Q: The target is a high-potential iron-sulfur protein from Betaproteobacteria.

Target sequence: MTSRREFIQIVPLAGAALFTGRSAMAAPVDEKDPQAVALGYVADAAKADKAKYKQFVAGSHCGNCALFQGKPTDATGNCPLFAGKQVNNKGWCSAWAKKA

Starting minibinder: SSAKKKFKKAVKEAEKVVGKASKEARKRFRREARIMAEIVDINPDLQKIMETAVRRMAAEMAG

Here is the predicted structure of the unmutated complex.
């Protein structure tokens, strides 16, 4: 078991990088967040509301979205629609667009 | 489209915020904002939500 969390001071940050669990630096998008609700964001594309979002494309998810800023294999990554938070690679929202 | 045009107006205003940051931040902002504009063109109902998103993106890139 490592180590300290909740610290982003000079010393603890270096030691906490592996095990911090500090969600403030990489907090996941909350599906109940107003922005997430407005976009229909779900952490698992299988749960997308296809009745509401008829534009849903089979196989679409954040990992293959034009706006996903992580590597296609990263479990989470930045998305401009949720600045400062992480979307799930397997997630989906109504603004999904095929990567060029 | 009218939605894309309105969104681009918000992008222009948000870019002023990023413009106080580095040239690299402005370049990244424009690239992402261009993709967002195409999404709004396809899905006009997303205009207002995307305007909120682009403002937040600009604030994050500006520090």
């Amino acid at each position: 078991m490592t180590s300290r969390r909740e610290f982003i001071q000079i010393v603890p940050l270096a030691g906490a990088a592996l095990f911090t669990g500090r969600s403030a630096m990489a907090a996941p998008v909350d599906e109940k967040d107003p922005q997430a609700v407005a976009l229909g964001y779900v952490a698992d594309a299988a749960k997308a509301d296809k009745a509401k979002y008829k534009q849903f494309v089979a196989g679409s998810h954040c990992g293959n979205c034009a706006l996903f800023q992580g590597k296609p294999t990263d479990a989470t990554g930045n998305c401009p629609l949720f600045a400062g938070k992480q979307v799930n690679n397997k997630g989906w929202c109504s603004a999904w667009a095929k990567k060029a | 489209s009218s939605a894309k045009k309105k969104f681009k107006k918000a992008v222009k205003e948000a870019e002023k915020v990023v413009g106080k940051a580095s040239k690299e931040a402005r370049k990244r902002f424009r690239r992402e904002a261009r993709i967002m504009a195409e999404i709004v063109d396809i899905n006009p109902d997303l205009q207002k939500i995307m305007e909120t998103a682009v403002r937040r993106m600009a604030a994050e890139m500006a520090g």

A: All structures and binding effects here are computed predictions, not laboratory measurements.

Q: The first candidate carries I35Y and I49V. Binder Ile35, in helix 2, rests on target Leu67, and Ile49, in helix 3, on target Ala38 and Leu39. Which way does predicted binding move?

A: Sharply downward, so the starting design remains the parent, the best so far. Tyr35 still meets Leu67, while Val49 touches target Gln35 and Leu39. The ring may be too bulky, or valine too short; the pair doesn't reveal which.

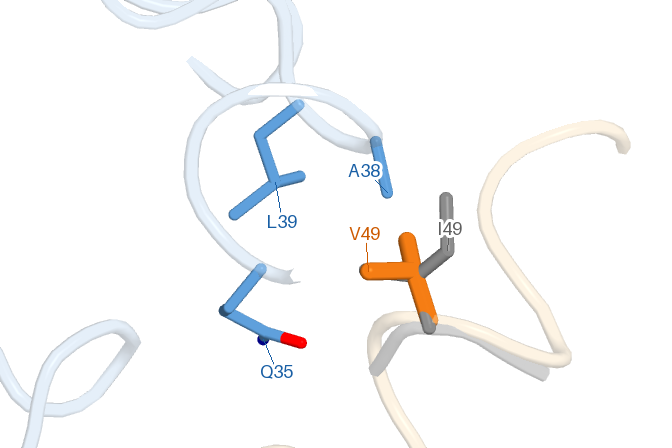
I49V beside target Gln35, Ala38 and Leu39, with the old side chain gray, the new one orange and target residues blue. Dashes in these pictures mark polar contacts in a single prediction; the text goes by what most predictions agree on, which may be fewer bonds.

Q: Next, I49Y with R56Y. Binder Ile49 lies on target Ala38 and Leu39, and Arg56, also in helix 3, grazes target Gln35 and Ala83. Which is predicted to bind more tightly, candidate or parent?

A: The parent, by far. Tyr49 adds target Gln35 and Tyr56 leans on Ala83, but binder Glu32, Met36 and Glu60 lose target Pro80, Leu81 and Ala83 respectively, with Met36 moving to Pro80. Either ring could be displacing the helices.

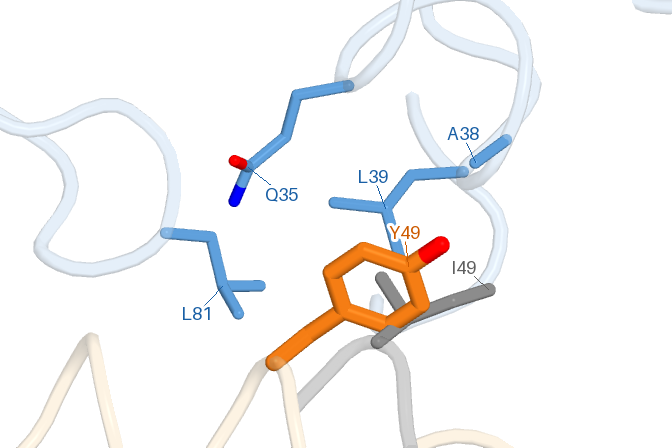
I49Y with target Gln35, Ala38, Leu39 and Leu81.

Q: Binder Ala53, in helix 3, sits against target Leu81. Would A53T disrupt predicted binding?

A: Yes, it plainly weakens it. Thr53 keeps Leu81, but binder Glu60 loses target Ala83. A branched, polar side chain probably fits this close approach less well than a methyl group.

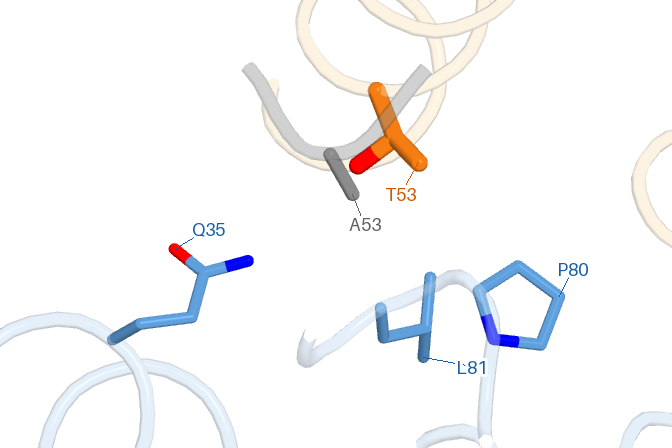
A53T with target Gln35, Pro80 and Leu81.

Q: I49W puts tryptophan where the binder's isoleucine meets target Ala38 and Leu39. Does it outperform the parent?

A: No, it is predicted to bind far worse, and no reliable bound arrangement emerges. The double ring is probably too large to lie against that target helix.

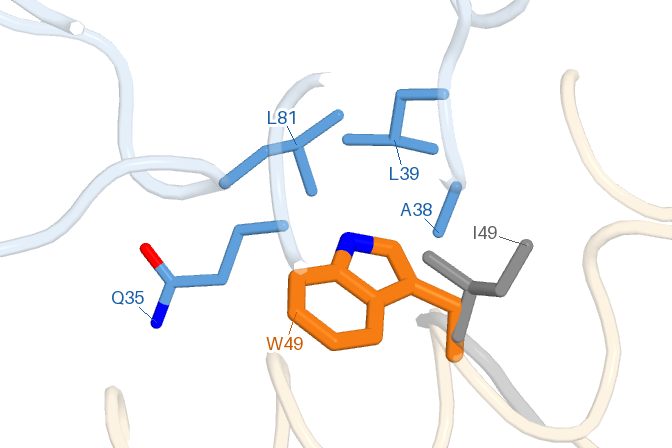
I49W with target Gln35, Ala38, Leu39 and Leu81.

Q: I49F replaces the same isoleucine, over target Ala38 and Leu39. Is predicted binding diminished?

A: Yes, greatly. Phe49 touches target Gln35, Leu39 and Leu81, while binder Glu32, Met36 and Glu60 lose the same partners as in the Tyr49 candidate. A ring here seems to gain local contact at the expense of the wider fit.

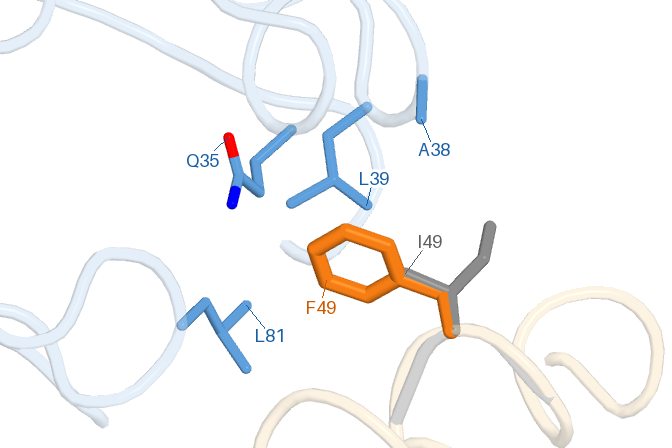
I49F with target Gln35, Ala38, Leu39 and Leu81, the old binder overlaid on the new pose.

Q: Now N43Y with I49V. Binder Asn43, in the loop between helices 2 and 3, only brushes target Ser94, and Ile49 covers target Ala38 and Leu39. Does the pair hurt predicted binding?

A: No, it plainly helps, and this candidate becomes the parent. Tyr43 lies against target Gln55. Val49 keeps Ala38 and Leu39, and its backbone hydrogen-bonds to target Gln35. The ring may extend the interface while valine lets the helix settle closer, but neither edit can be credited alone.

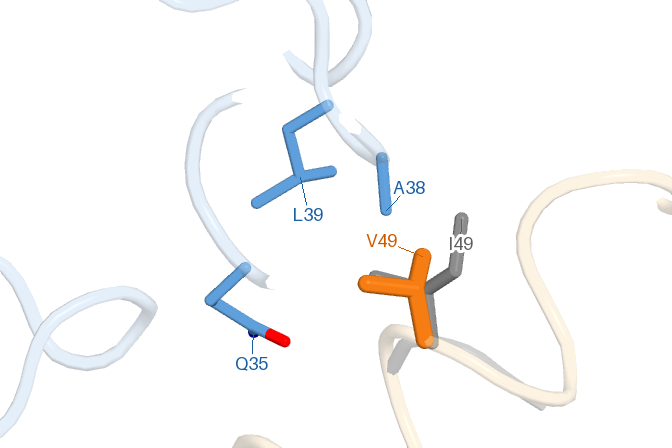
I49V with target Gln35, Ala38 and Leu39.

Q: In this parent, binder Glu32 in helix 2 hydrogen-bonds to target Gln69 and rests on Pro80. Which way does E32R move predicted binding?

A: Steeply downward, with no dependable placement on the target. Arginine reverses the charge, is longer and cannot accept a hydrogen bond as glutamate does, so the Gln69 link is a likely casualty.

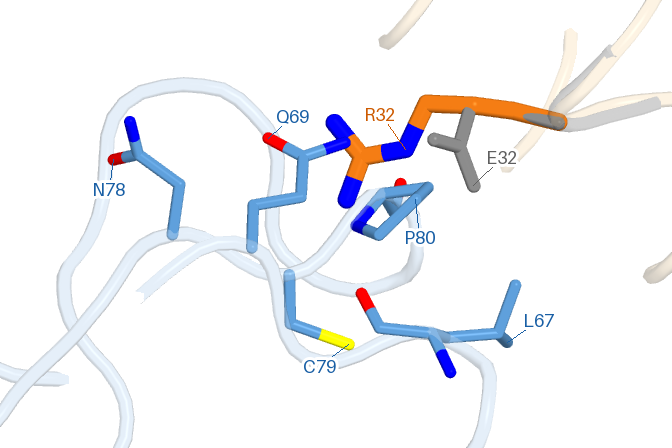
E32R with target Leu67, Gln69, Asn78, Cys79 and Pro80, the variant overlaid on the earlier design's pose.

Q: V49M replaces the binder valine that touches target Ala38 and Leu39 and bonds to Gln35 through its backbone. Does candidate or parent bind more tightly?

A: The parent is predicted to be much tighter, and the candidate finds no convincing pose. Methionine is hydrophobic but long, which suggests that this site needs a compact shape too.

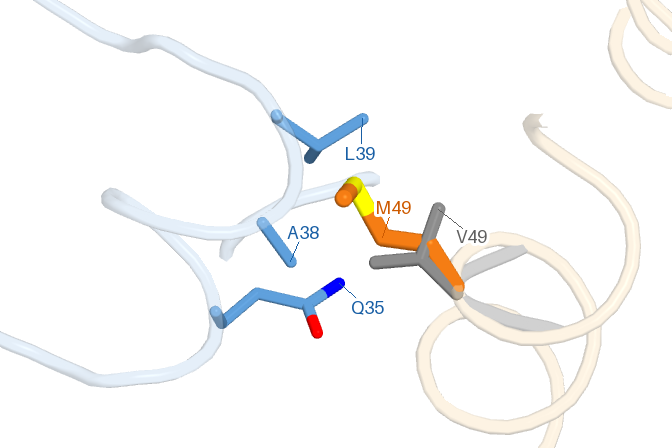
V49M with target Gln35, Ala38 and Leu39, the variant overlaid on the earlier design's pose.

Q: Binder Met36, in helix 2, spans target Leu67 and Leu81. Would M36F disrupt predicted binding?

A: Yes, severely. Phe36 keeps Leu81 but trades Leu67 for Pro80. Binder Arg56 gains a salt bridge to target Asp33, yet binder Ile39 loses target Ala97 and Met57 loses Pro80. A rigid ring probably cannot fit between the leucines as flexible methionine does.

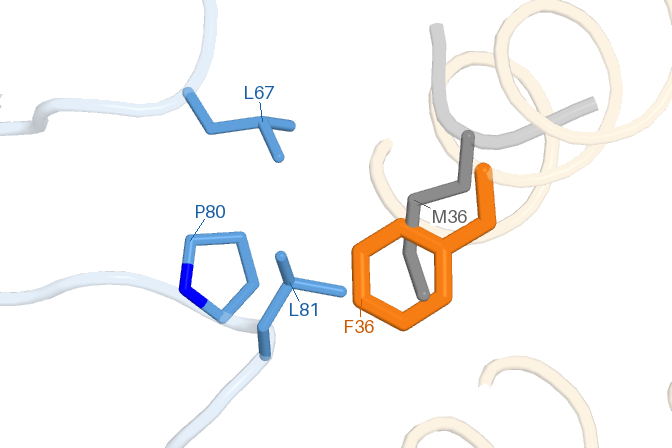
M36F with target Leu67, Pro80 and Leu81.

Q: Take L46I with R56I, both in helix 3. Binder Leu46 lies on target Ala95, and Arg56 skims target Gln35 and Ala83. Does this outperform the parent?

A: No, predicted binding is far poorer. Ile46 keeps Ala95 and Ile56 settles on Ala83, so the contacts don't explain the drop. Isoleucine's branching near the backbone may suit this helix less well.

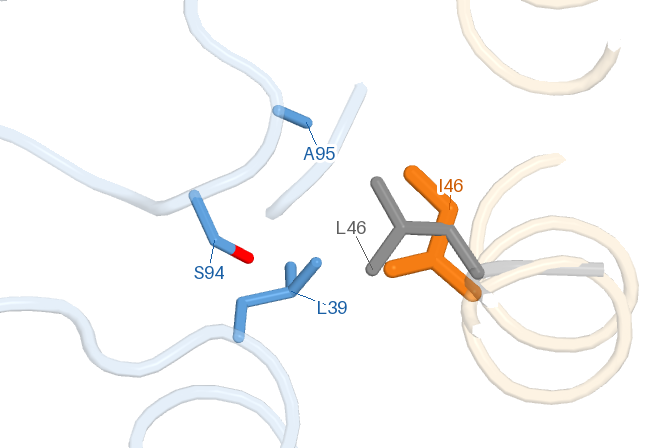
L46I with target Leu39, Ser94 and Ala95.

Q: L46T and M50I change binder Leu46, on target Ala95, and Met50, a helical turn later on target Leu81. Is predicted binding diminished?

A: Yes, heavily. Thr46 makes no lasting contact, although Ile50 keeps Leu81 and binder Met36 adds target Pro80. Losing the hydrophobic cover over Ala95 is a plausible cause, but M50I may contribute.

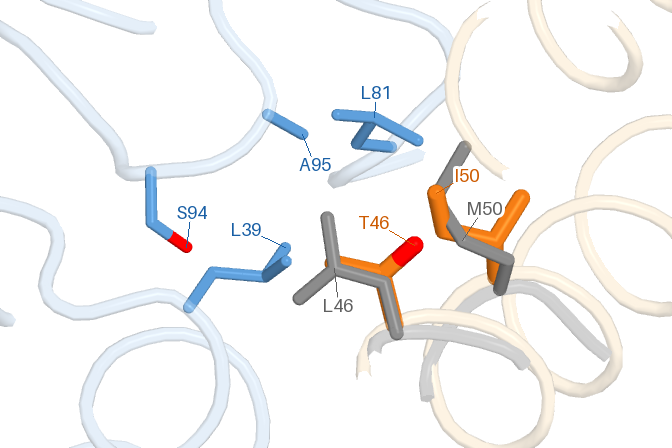
M50I and L46T with target Leu39, Leu81, Ser94 and Ala95.

Q: Binder Ile35 rests on target Leu67. Does I35K hurt predicted binding?

A: No, it plainly helps, and Lys35 joins Tyr43 and Val49 in the new parent. It retains Leu67 and adds a hydrogen bond to the backbone of target Ala66. Lysine likely does two jobs, its carbon chain covering the leucine while its amine reaches a carbonyl.

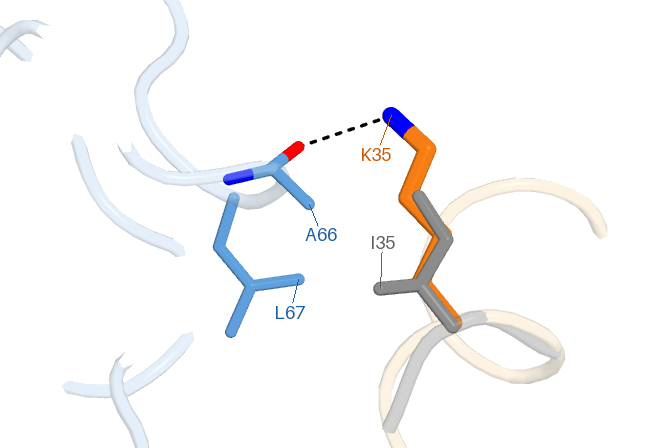
I35K with target Ala66 and Leu67.

Q: Consider I39L with E60K. Binder Ile39, in helix 2, contacts target Leu67, Ala95 and Ala97, and Glu60, late in helix 3, contacts target Ala83 and Gly84. Which way does predicted binding go?

A: Far downward. Both replacements keep those partners, and binder Val49 adds packing against target Gln35, so the contacts offer no explanation. Either the altered shape or the reversed charge could be responsible.

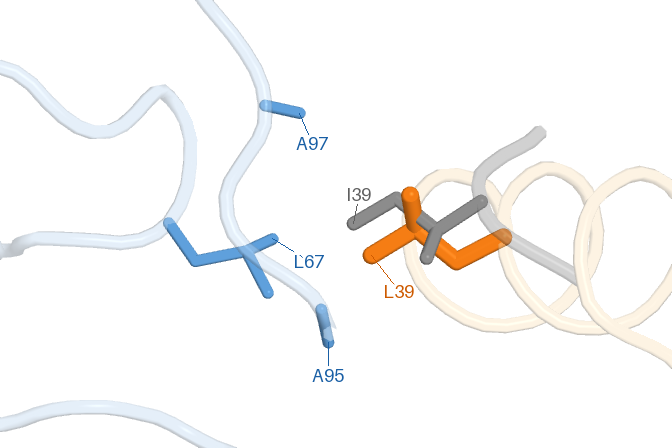
I39L with target Leu67, Ala95 and Ala97.

Q: Next, Q47A with V49N. Binder Gln47, in helix 3, has no stable target contact, while Val49 meets target Ala38 and Leu39 and bonds to Gln35. Which is expected to bind more tightly?

A: The parent, by a wide margin; the candidate has no trustworthy bound pose. Polar asparagine against a hydrophobic patch is the likelier problem, though Q47A isn't cleared.

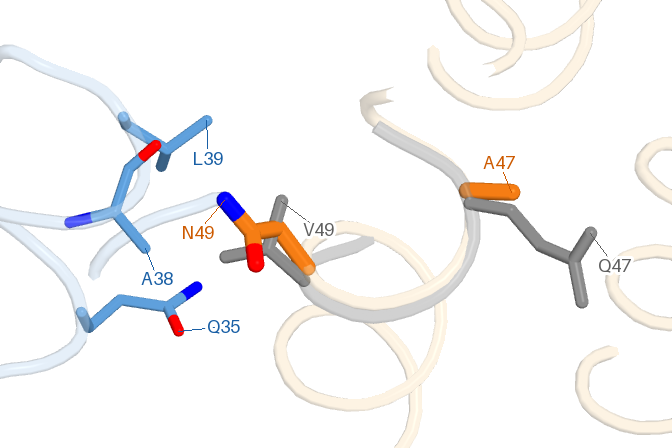
V49N and Q47A with target Gln35, Ala38 and Leu39, the variant overlaid on the earlier design's pose.

Q: V49I restores isoleucine where binder Val49 meets target Gln35, Ala38 and Leu39, and R56S shortens the arginine grazing target Gln35 and Ala83. Would they disrupt predicted binding?

A: Yes, badly. Ile49 only brushes target Leu39, Ser94 and Ala95, and Ser56 lands on Ala38. This suggests that helix 3 has slid out of place, through either edit or both.

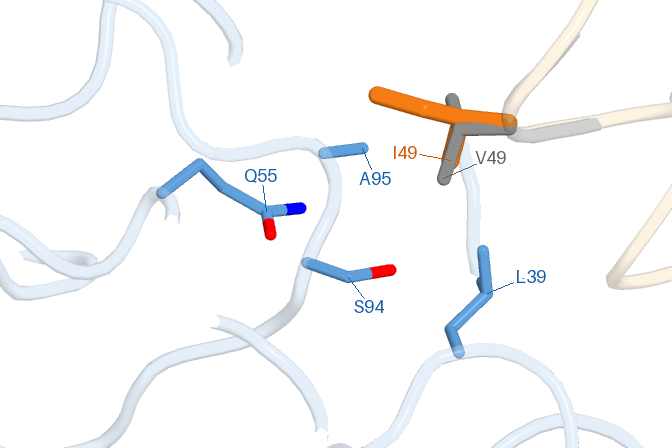
V49I with target Leu39, Gln55, Ser94 and Ala95, the old binder overlaid on the new pose.

Q: Does R56S alone outperform the parent, whose Arg56 lightly touches target Gln35 and Ala83?

A: No, predicted binding falls a long way, and no credible pose remains. So the preceding loss need not come from Ile49. Arginine's faint contacts don't account for this, though its charge or its support of the helix might.

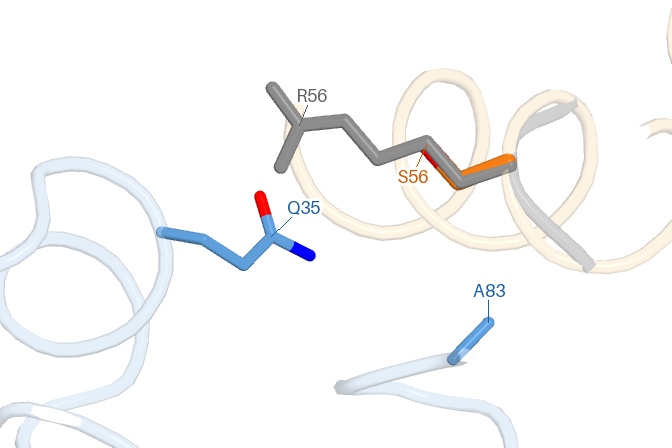
R56S with target Gln35 and Ala83, the variant overlaid on the earlier design's pose.

Q: Which design is best overall?

A: The one carrying I35K, N43Y and I49V. It is predicted to bind far better than the starting design, with a confidently modelled interface.

Final sequence: SSAKKKFKKAVKEAEKVVGKASKEARKRFRREARKMAEIVDIYPDLQKVMETAVRRMAAEMAG

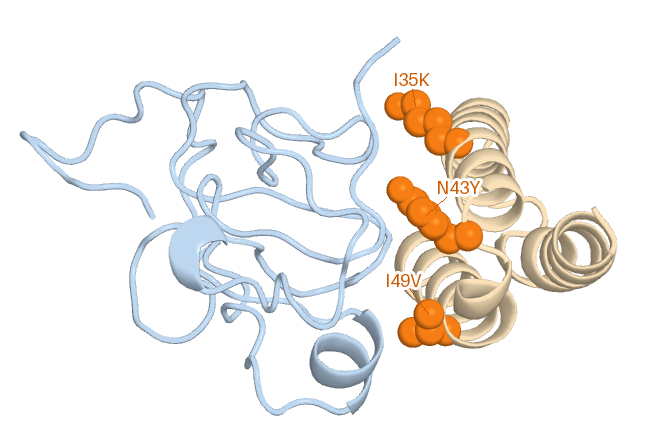
The whole final complex, with the target pale blue, the binder pale orange and side chains that differ from the start as orange spheres.

Q: What does this target want from a binder?

A: The predictions favor closely fitted hydrophobic side chains over target Leu39, Leu67, Pro80, Leu81 and Ala95. Binder Met36 spans Leu67 and Leu81, Ile39 and Leu46 cover Ala95, Met50 and little Ala53 meet Leu81, and Met57 meets Pro80. Binder position 49 appears to need a compact, branched hydrophobic residue against target Ala38 and Leu39, with valine favored in combination with Tyr43 on target Gln55.

Around that core, the predictions favor binder Lys35 reaching the target's Ala66 backbone, and keeping Glu32 and Arg56, although neither is a main contact in the final model. Binder Glu60 rests on target Ala83 and Gly84, but its own contribution is unresolved.

They disfavor rings or methionine at binder position 49, and probably polar residues there, along with phenylalanine at 36, threonine at 53, arginine at 32 and serine at 56. Even swapping leucine and isoleucine at 39 or 46 deserves caution, though those edits appear only in pairs.